Recognition of a pentapeptide repeat protein by a nanobody

A site that mixes aromatic rings, carboxylates and exposed backbone poses a chemical problem: a binder must cover the nonpolar surface while compensating the polar groups it removes from water. The target here, a pentapeptide repeat-containing protein from Flavobacteriaceae, presented such a site across strands, loops and helical turns near the end of the chain shown.

The target sequence was: MNDSENKTISEFISAYKNGQRKFANWNFNEDNSVEGLDLQNIHFEECFLFLNLRNTNLANAKFITCNIKTADFRGANMTNAIIKNCRVEGVMFKGAITDQLVFKENYCHSTTVGQDDFETFFKETDID

The starting nanobody was: EVQLVESGGGLVQAGGSLRLSCVASGITLSKSINAWYRQPPGNERDWVATILRSRLTYADSVKGRFTVSRDNAKNTLYLQMNSLEPEDTATYYCWDDANRIWGQGTLVTVSS

Here is the predicted structure of the unmutated complex.
């Protein structure tokens, strides 16, 4: 059993249910999903979040200094969310509610991307 | 079908130049962030260059020697490589971020 680099999704969900909102240095791999859960007001800091976040309630969530590459936010409620100082290669937002989402000082393939880039290149990924 | 196809690799002497091409089909490169990566033999893929609209960024090891560009009419990404060094030997890959797709790669070998 080698889980030294990741905490389990079950431990995460239990912590949130018990009132924890700030999660620092948590790492999730591609086998993990929180699809459809209510995770409003959550604050991830210095995390690796290779996660299925489809249809999740992430209102007021903060992603600060995280690696969120390939994270799947499709259909999520991200009203007032903040994504700052994150690695954002391949993230998906189709169908997400992004009202007042702050997207600043993020990095995509070692290039700094901000709010204008979110509107042009990230918000509309997977548009039919 | 959706794909990226790199070409233009080959054997070149140190100090020489090559121009790599990455032709996209089934997707539109200009609607995305595009990048070149390279994988030296036996090593991890390393970032080389990114093009985002008119912004160009480069790894320190290639700055001043390599130039990324895109011809939107031909839906083709380019990497112009000048002043090549043996350390530039690698398989070069293009990437399209919006579609999360790699090309198959093109081998560049720089001999001393």
């Amino acid at each position: 059993m080698n889980d030294s680099e990741n905490k389990t999704i079950s431990e995460f969900i239990s912590a949130y249910k018990n009132g924890q909102r700030k999660f620092a240095n948590w790492n999730f791999n591609e086998d993990n999903s929180v699809e459809g859960l209510d995770l409003q007001n959550i604050h991830f800091e210095e995390c690796f979040l290779f996660l299925n976040l489809r249809n999740t309630n992430l209102a007021n969530a903060k992603f600060i200094t995280c690696n969120i590459k390939t994270a799947d936010f499709r259909g999520a409620n991200m009203t007032n969310a903040i994504i700052k100082n994150c690695r954002v290669e391949g993230v998906m937002f189709k169908g997400a509610i992004t009202d007042q989402l702050v997207f600043k000082e993020n990095y995509c393939h070692s290039t700094t991307v901000g709010q204008d880039d979110f509107e042009t290149f990230f918000k509309e990924t997977d548009i039919d | 079908e959706v794909q990226l196809v790199e070409s233009g690799g080959g054997l070149v002497q140190a100090g020489g130049s090559l121009r790599l091409s990455c032709v996209a089909s089934g997707i539109t490169l200009s609607k995305s962030i595009n990048a070149w990566y390279r994988q030296p033999p036996g090593n991890e893929r390393d970032w080389v260059a990114t093009i985002l609209r008119s912004r160009l960024t480069y790894a320190d090891s290639v700055k001043g020697r390599f130039t990324v560009s895109r011809d939107n009419a031909k839906n083709t990404l380019y990497l112009q490589m000048n002043s090549l060094e043996p350390e530039d030997t690698a398989t070069y890959y293009c990437w399209d971020d919006a579609n999360r797709i790699w090309g198959q790669g093109t081998l560049v070998t720089v001999s001393s």

Nothing was measured, as all structures were predicted and every outcome came from comparing the computed quality of their interfaces. Residues are numbered sequentially along each chain, without an antibody scheme.

In the starting model, nanobody residues Ala35, Tyr37, Trp47, Thr50, Trp95 and Asp97 surrounded target His109, while Ile33, Leu52 and Arg53 lay against target Phe121. Each candidate was made from the best design so far, called the parent, and compared with it.

The first candidate changed Ala98 to Arg in the nanobody's CDR3 loop, and predicted binding was essentially unchanged. Alanine had grazed target Thr125, and arginine reached Phe121, Glu124 and Ile127 as well, but only lightly. Although binder Arg100 gained packing against target Ile127, the replacement was not kept.

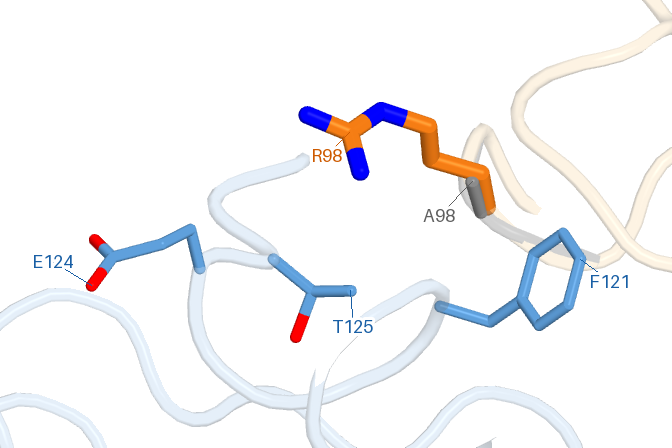
Ala98 to Arg, with the old side chain gray, the new one orange, and target Phe121, Glu124 and Thr125 blue. In every panel, a dashed line is a polar contact in that particular model; the text follows the consensus of the predictions, so the two can differ.

With Arg100 to Val, also in CDR3, the candidate ranked worse. Arginine had lain along target Thr70, Gly90 and Met92, whereas valine could not be placed reliably. A short, branched side chain probably could not span that surface.

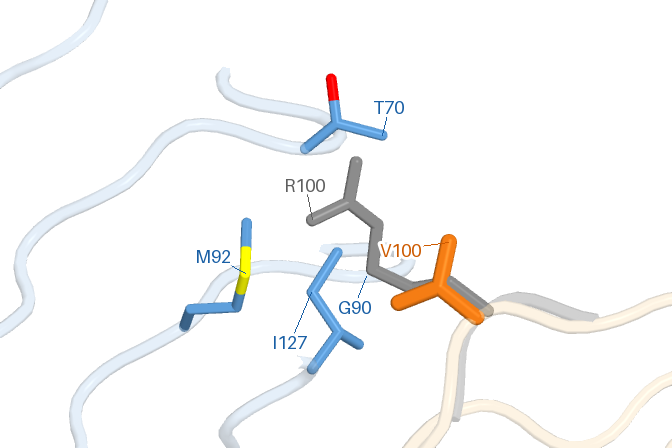
Arg100 to Val beside target Thr70, Gly90, Met92 and Ile127.

Changing Ser32 to Gln in CDR1 gave a poorer predicted binder. Serine had only brushed target Phe121, and the position of glutamine was uncertain, so the contacts did not explain the loss.

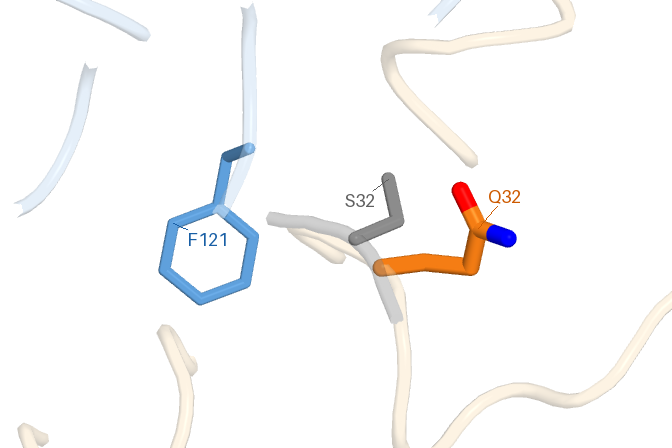
Ser32 to Gln near target Phe121.

Ser32 to Asp, combined with Arg53 to His in CDR2, reduced predicted binding. Arginine had hydrogen bonded to target Thr120 and rested on Phe121, and neither new residue had a dependable placement. Losing a positive charge and adding a negative one may have suited this acidic region badly, but the effects could not be separated.

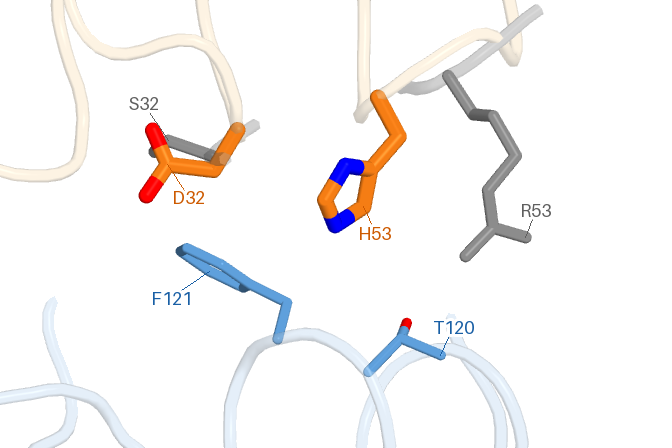
Arg53 to His and Ser32 to Asp with target Thr120 and Phe121.

The candidate carrying Thr50 to Glu in CDR2 was predicted to bind far more weakly. Threonine had fitted against target His109 and Thr111 and hydrogen bonded to the His109 backbone. The model found no convincing arrangement with glutamate, which was plausibly too long and too costly to strip of water there.

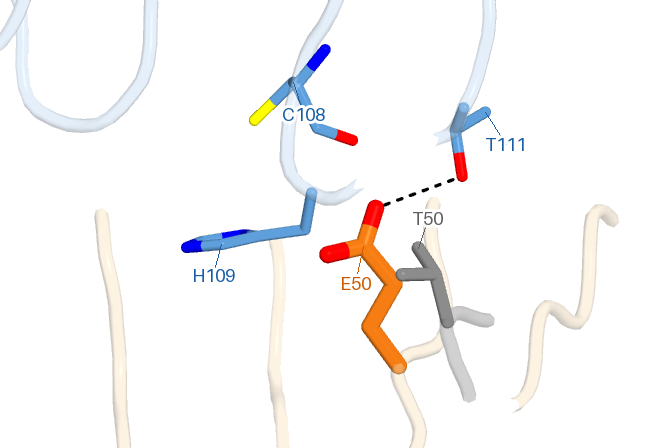
Thr50 to Glu beside target Cys108, His109 and Thr111.

Ala98 to Lys ranked about level with the parent and was not retained. The faint contact with target Thr125 gave way to no consistent contact, and binder Arg100 lost its packing on target Met92. Positive charge alone seemed to offer little at this position.

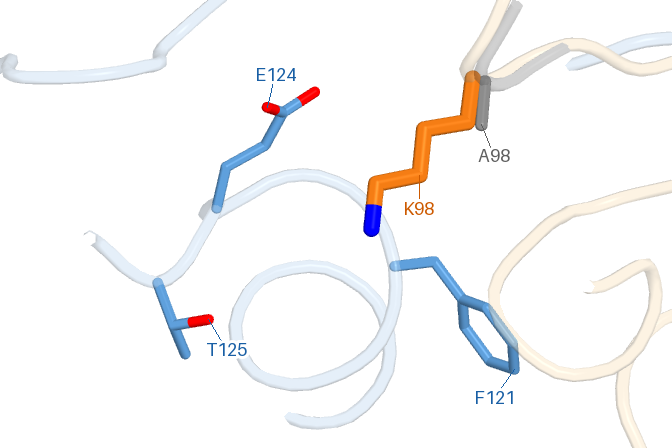
Ala98 to Lys near target Phe121, Glu124 and Thr125.

Together, Thr57 to Ser in CDR2 and Asp97 to Tyr in CDR3 made the nanobody much less likely to bind, by the model. Thr57 had both packed against and hydrogen bonded to target Thr111. Asp97 had touched target Glu89 and formed hydrogen bonds to His109 and the Gly90 backbone. The new geometry was unresolved. A bulky ring would be unlikely to reproduce the carboxylate's bonds, though the lost threonine methyl could also have mattered.

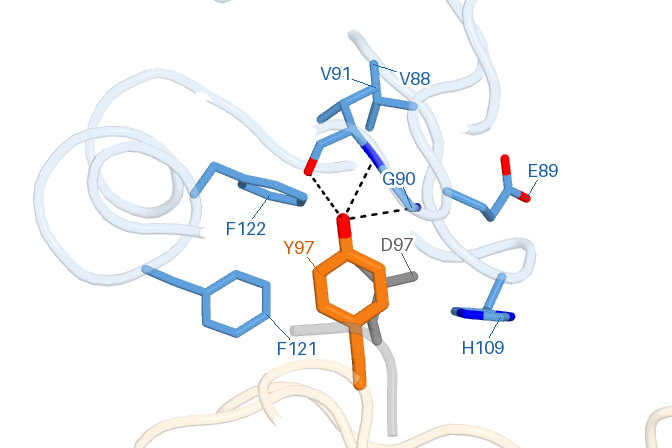
Asp97 to Tyr among target residues including Glu89, Gly90 and His109.

Predicted binding was reduced by Arg55 to Gly in CDR2. Arginine had formed a salt bridge with target Asp117 and a hydrogen bond to the backbone of Thr112. The glycine variant could not be positioned with confidence, and either the missing side chain or a looser loop might have been responsible.

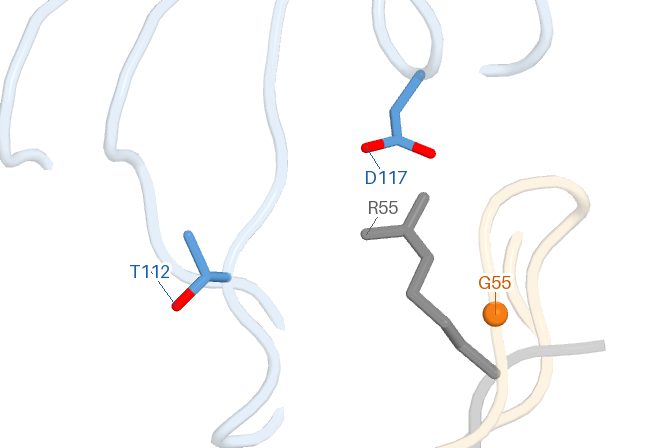
Arg55 to Gly with target Thr112 and Asp117.

Lys31 to Gln in CDR1 ranked worse. Lysine had made only marginal contact with target Phe121, and no trustworthy placement emerged for glutamine. Weaker attraction to the acidic target was possible, but direct contacts offered no explanation.

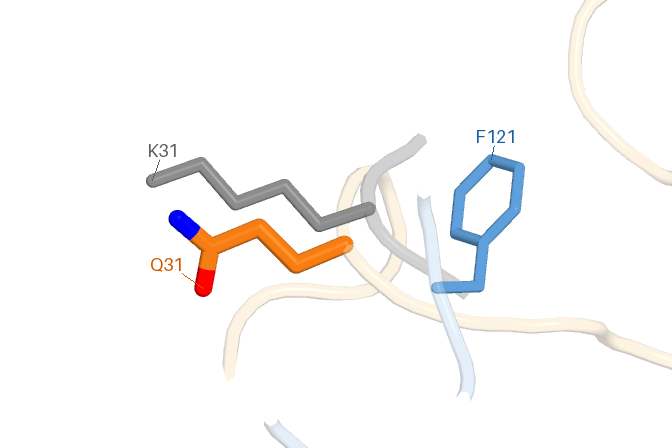
Lys31 to Gln near target Phe121.

Pairing Ser30 to Asp in CDR1 with Asp97 to Thr produced a far poorer predicted binder. Serine had scarcely met target Phe121, whereas Asp97 had linked target Gly90 and His109, and the new contacts were uncertain. Both candidates lacking Asp97 thus fell steeply, which suggested a need for its carboxylate, although neither changed it alone.

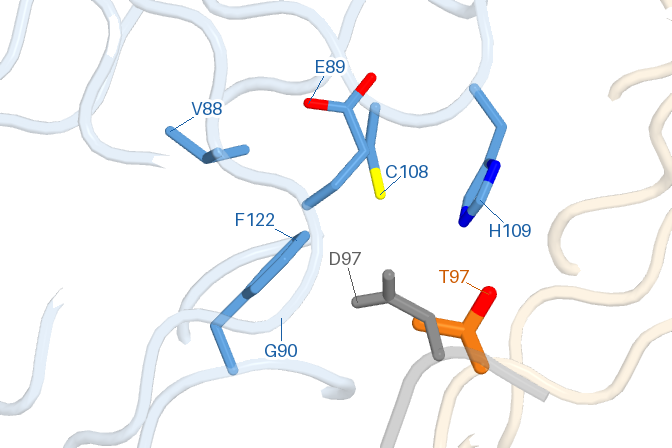
Asp97 to Thr among target residues including Glu89, Gly90 and His109.

With Trp95 to His at the base of CDR3, the candidate was predicted to bind more tightly and became the parent. Tryptophan had packed against target His109 and hydrogen bonded to it, while histidine kept only the packing. The contacts therefore did not account for the gain, though a smaller ring may have fitted this crowded pocket more easily.

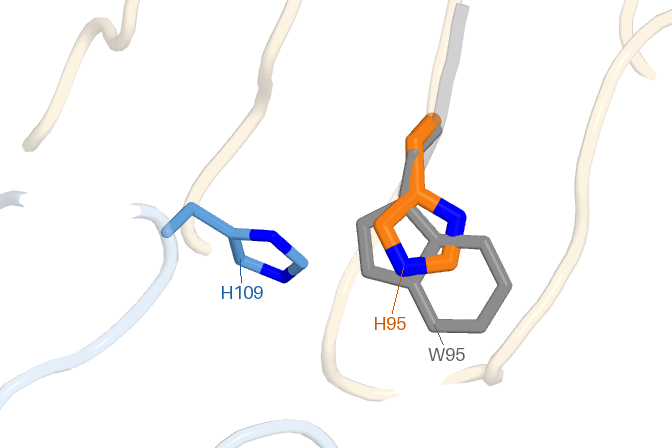
Trp95 to His beside target His109.

On this parent, Ala98 to Thr ranked far worse. Alanine had lightly touched target Thr125 and Ile127, and the model could not settle on a position for threonine. Since the longer arginine and lysine had been tolerated earlier, branching close to the backbone was a likelier cause than size.

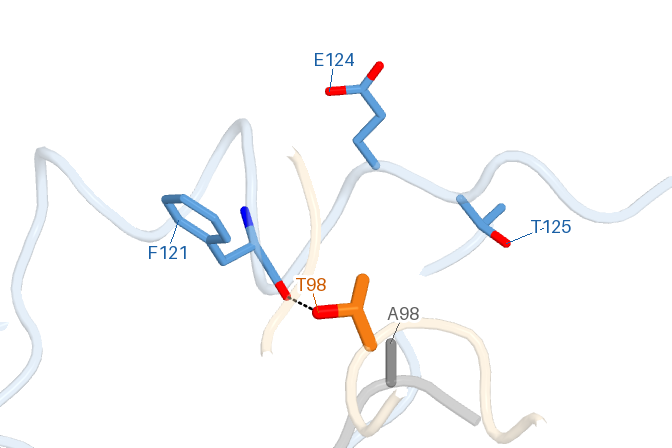
Ala98 to Thr near target Phe121, Glu124 and Thr125.

Arg100 to Asn sharply reduced predicted binding. The parent's packing across target Thr70, Gly90 and Met92 had no reliable counterpart in the candidate. Nonpolar valine and polar asparagine had now both fallen short, pointing to a need for arginine's reach, its charge, or both.

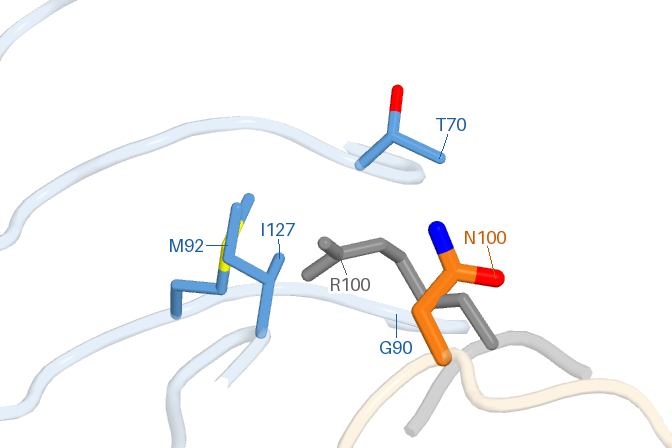
Arg100 to Asn beside target Thr70, Gly90, Met92 and Ile127.

Arg55 to Lys, together with Asn99 to Lys in CDR3, gave a better predicted binder, and both replacements were carried forward. Lys55 preserved the hydrogen bond to the target Thr112 backbone and packed against Thr111, but lacked the salt bridge to Asp117. Where Asn99 had only skimmed target Asp126 and Ile127, Lys99 hydrogen bonded to the Asp126 backbone. Lysine's flexible chain and terminal donor suit exposed carbonyls, but neither replacement could be credited alone.

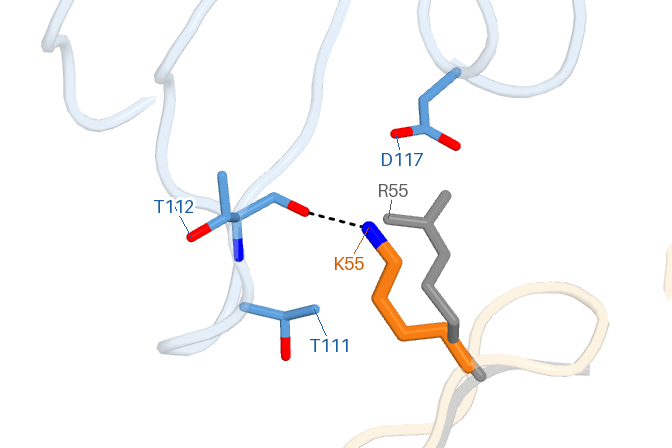
Arg55 to Lys with target Thr111, Thr112 and Asp117.

After Leu52 to Val in CDR2, the nanobody was far less likely to bind, by the model. Leucine had rested against the ring of target Phe121, and valine's placement was doubtful. Being a carbon shorter and branched nearer the backbone, valine probably could not make the same hydrophobic contact.

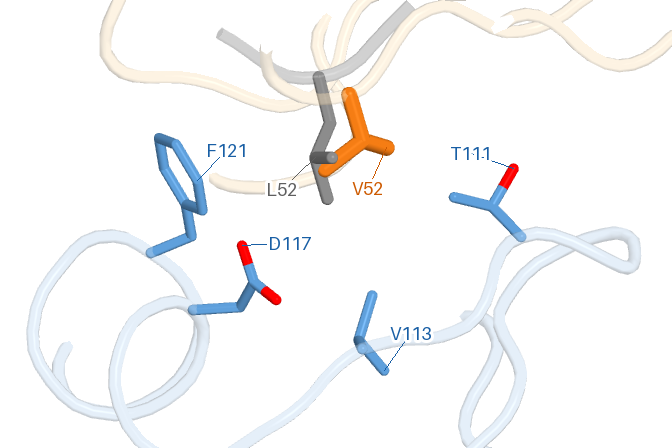
Leu52 to Val beside target Thr111, Val113, Asp117 and Phe121.

Ala98 to Arg, now on the parent bearing His95, Lys55 and Lys99, improved predicted binding and was kept. Alanine had only grazed target Thr125 and Asp126. Arginine packed against Phe121, Phe122 and Thr125 and hydrogen bonded to Thr125 and the Val91 backbone, as suits a long side chain tipped with donors. The same replacement had made no clear difference in the starting design, so one or more of the intervening changes presumably let it settle into this site.

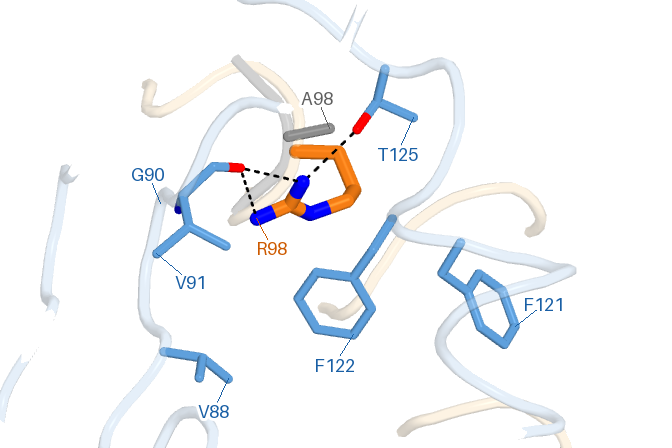
Ala98 to Arg among target residues including Val91, Phe121, Phe122 and Thr125.

The candidate with Arg53 to Leu was predicted to bind much more weakly. In the parent, arginine formed a salt bridge with target Asp117, hydrogen bonded to Thr120 and lay against Phe121. Leucine retained only the contact with Phe121. Binder Lys55 gained a salt bridge to Asp117, but Lys99 lost its bond to the target Asp126 backbone and Arg100 its packing on target Ile127. Hydrophobic contact alone appeared insufficient at position 53.

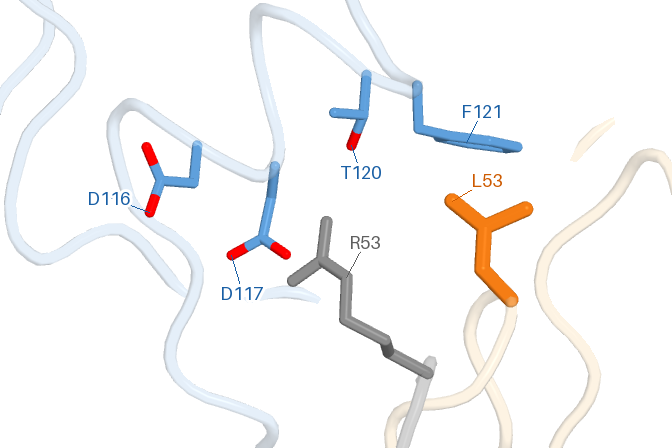
Arg53 to Leu with target Asp116, Asp117, Thr120 and Phe121.

Arg53 to Lys left predicted binding about the same, and the parent stood. Lysine exchanged arginine's contacts for a salt bridge with target Glu119, while binder Lys55 paired with target Asp117. Set beside the leucine and histidine candidates, this suggested that a positive charge near the acidic helix mattered more than its exact partner.

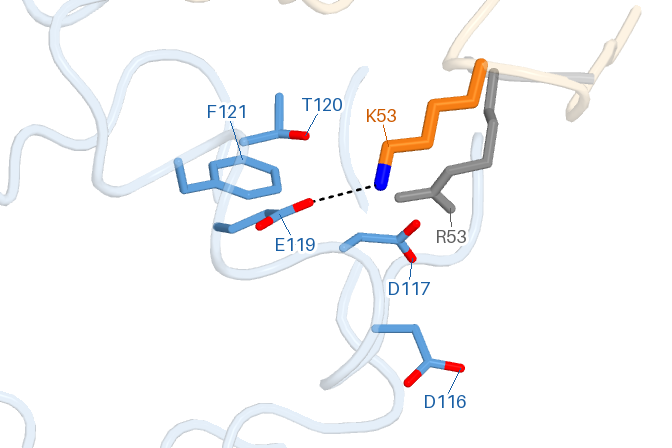
Arg53 to Lys among target residues including Asp117, Glu119 and Phe121.

The best design overall combined Arg55 to Lys, Trp95 to His, Ala98 to Arg and Asn99 to Lys. It ranked far better than the starting nanobody, and its interface was predicted with confidence.

Its sequence was: EVQLVESGGGLVQAGGSLRLSCVASGITLSKSINAWYRQPPGNERDWVATILRSKLTYADSVKGRFTVSRDNAKNTLYLQMNSLEPEDTATYYCHDDRKRIWGQGTLVTVSS

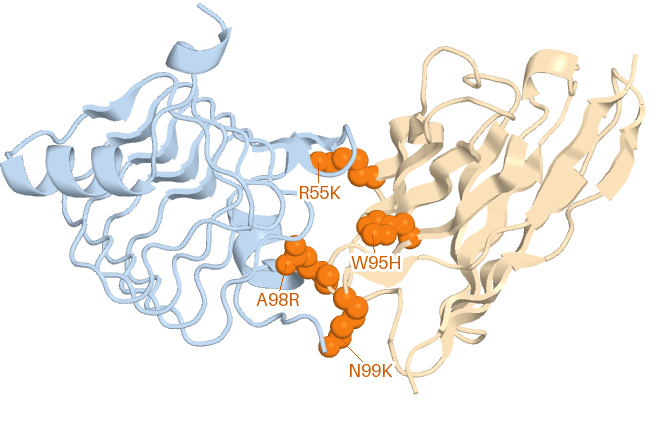
The whole final complex, with the target pale blue, the binder pale orange and the side chains that differ from the start as orange spheres.

The predictions favored a close enclosure of target His109, built from binder Ala35, Tyr37, Trp47, Thr50, His95 and Asp97, with Thr57 holding the nearby target Thr111. Within it they preferred compact threonine to glutamate at position 50, histidine to tryptophan at 95, and probably a short carboxylate at 97. The framework residues Tyr37 and Trp47 supplied aromatic packing and hydrogen bonds but, like Ala35 and Ile33, were never varied. The target's Phe121 and Phe122 were covered by binder Ile33, Leu52, Arg53 and Arg98, the last of which helped only once the other retained replacements were present.

Around this core, the predictions favored long, positively charged binder side chains: arginine or lysine at 53 facing the acidic helix, lysines at 55 and 99 reaching the target backbone, and arginine at 100 lying across its loops. They disfavored shortening positions 52 and 100, removing the side chain at 55 or the charge at 53, and placing threonine at 98. Even the lightly engaged Lys31 and Ser32 were better left as they were than given any replacement tried.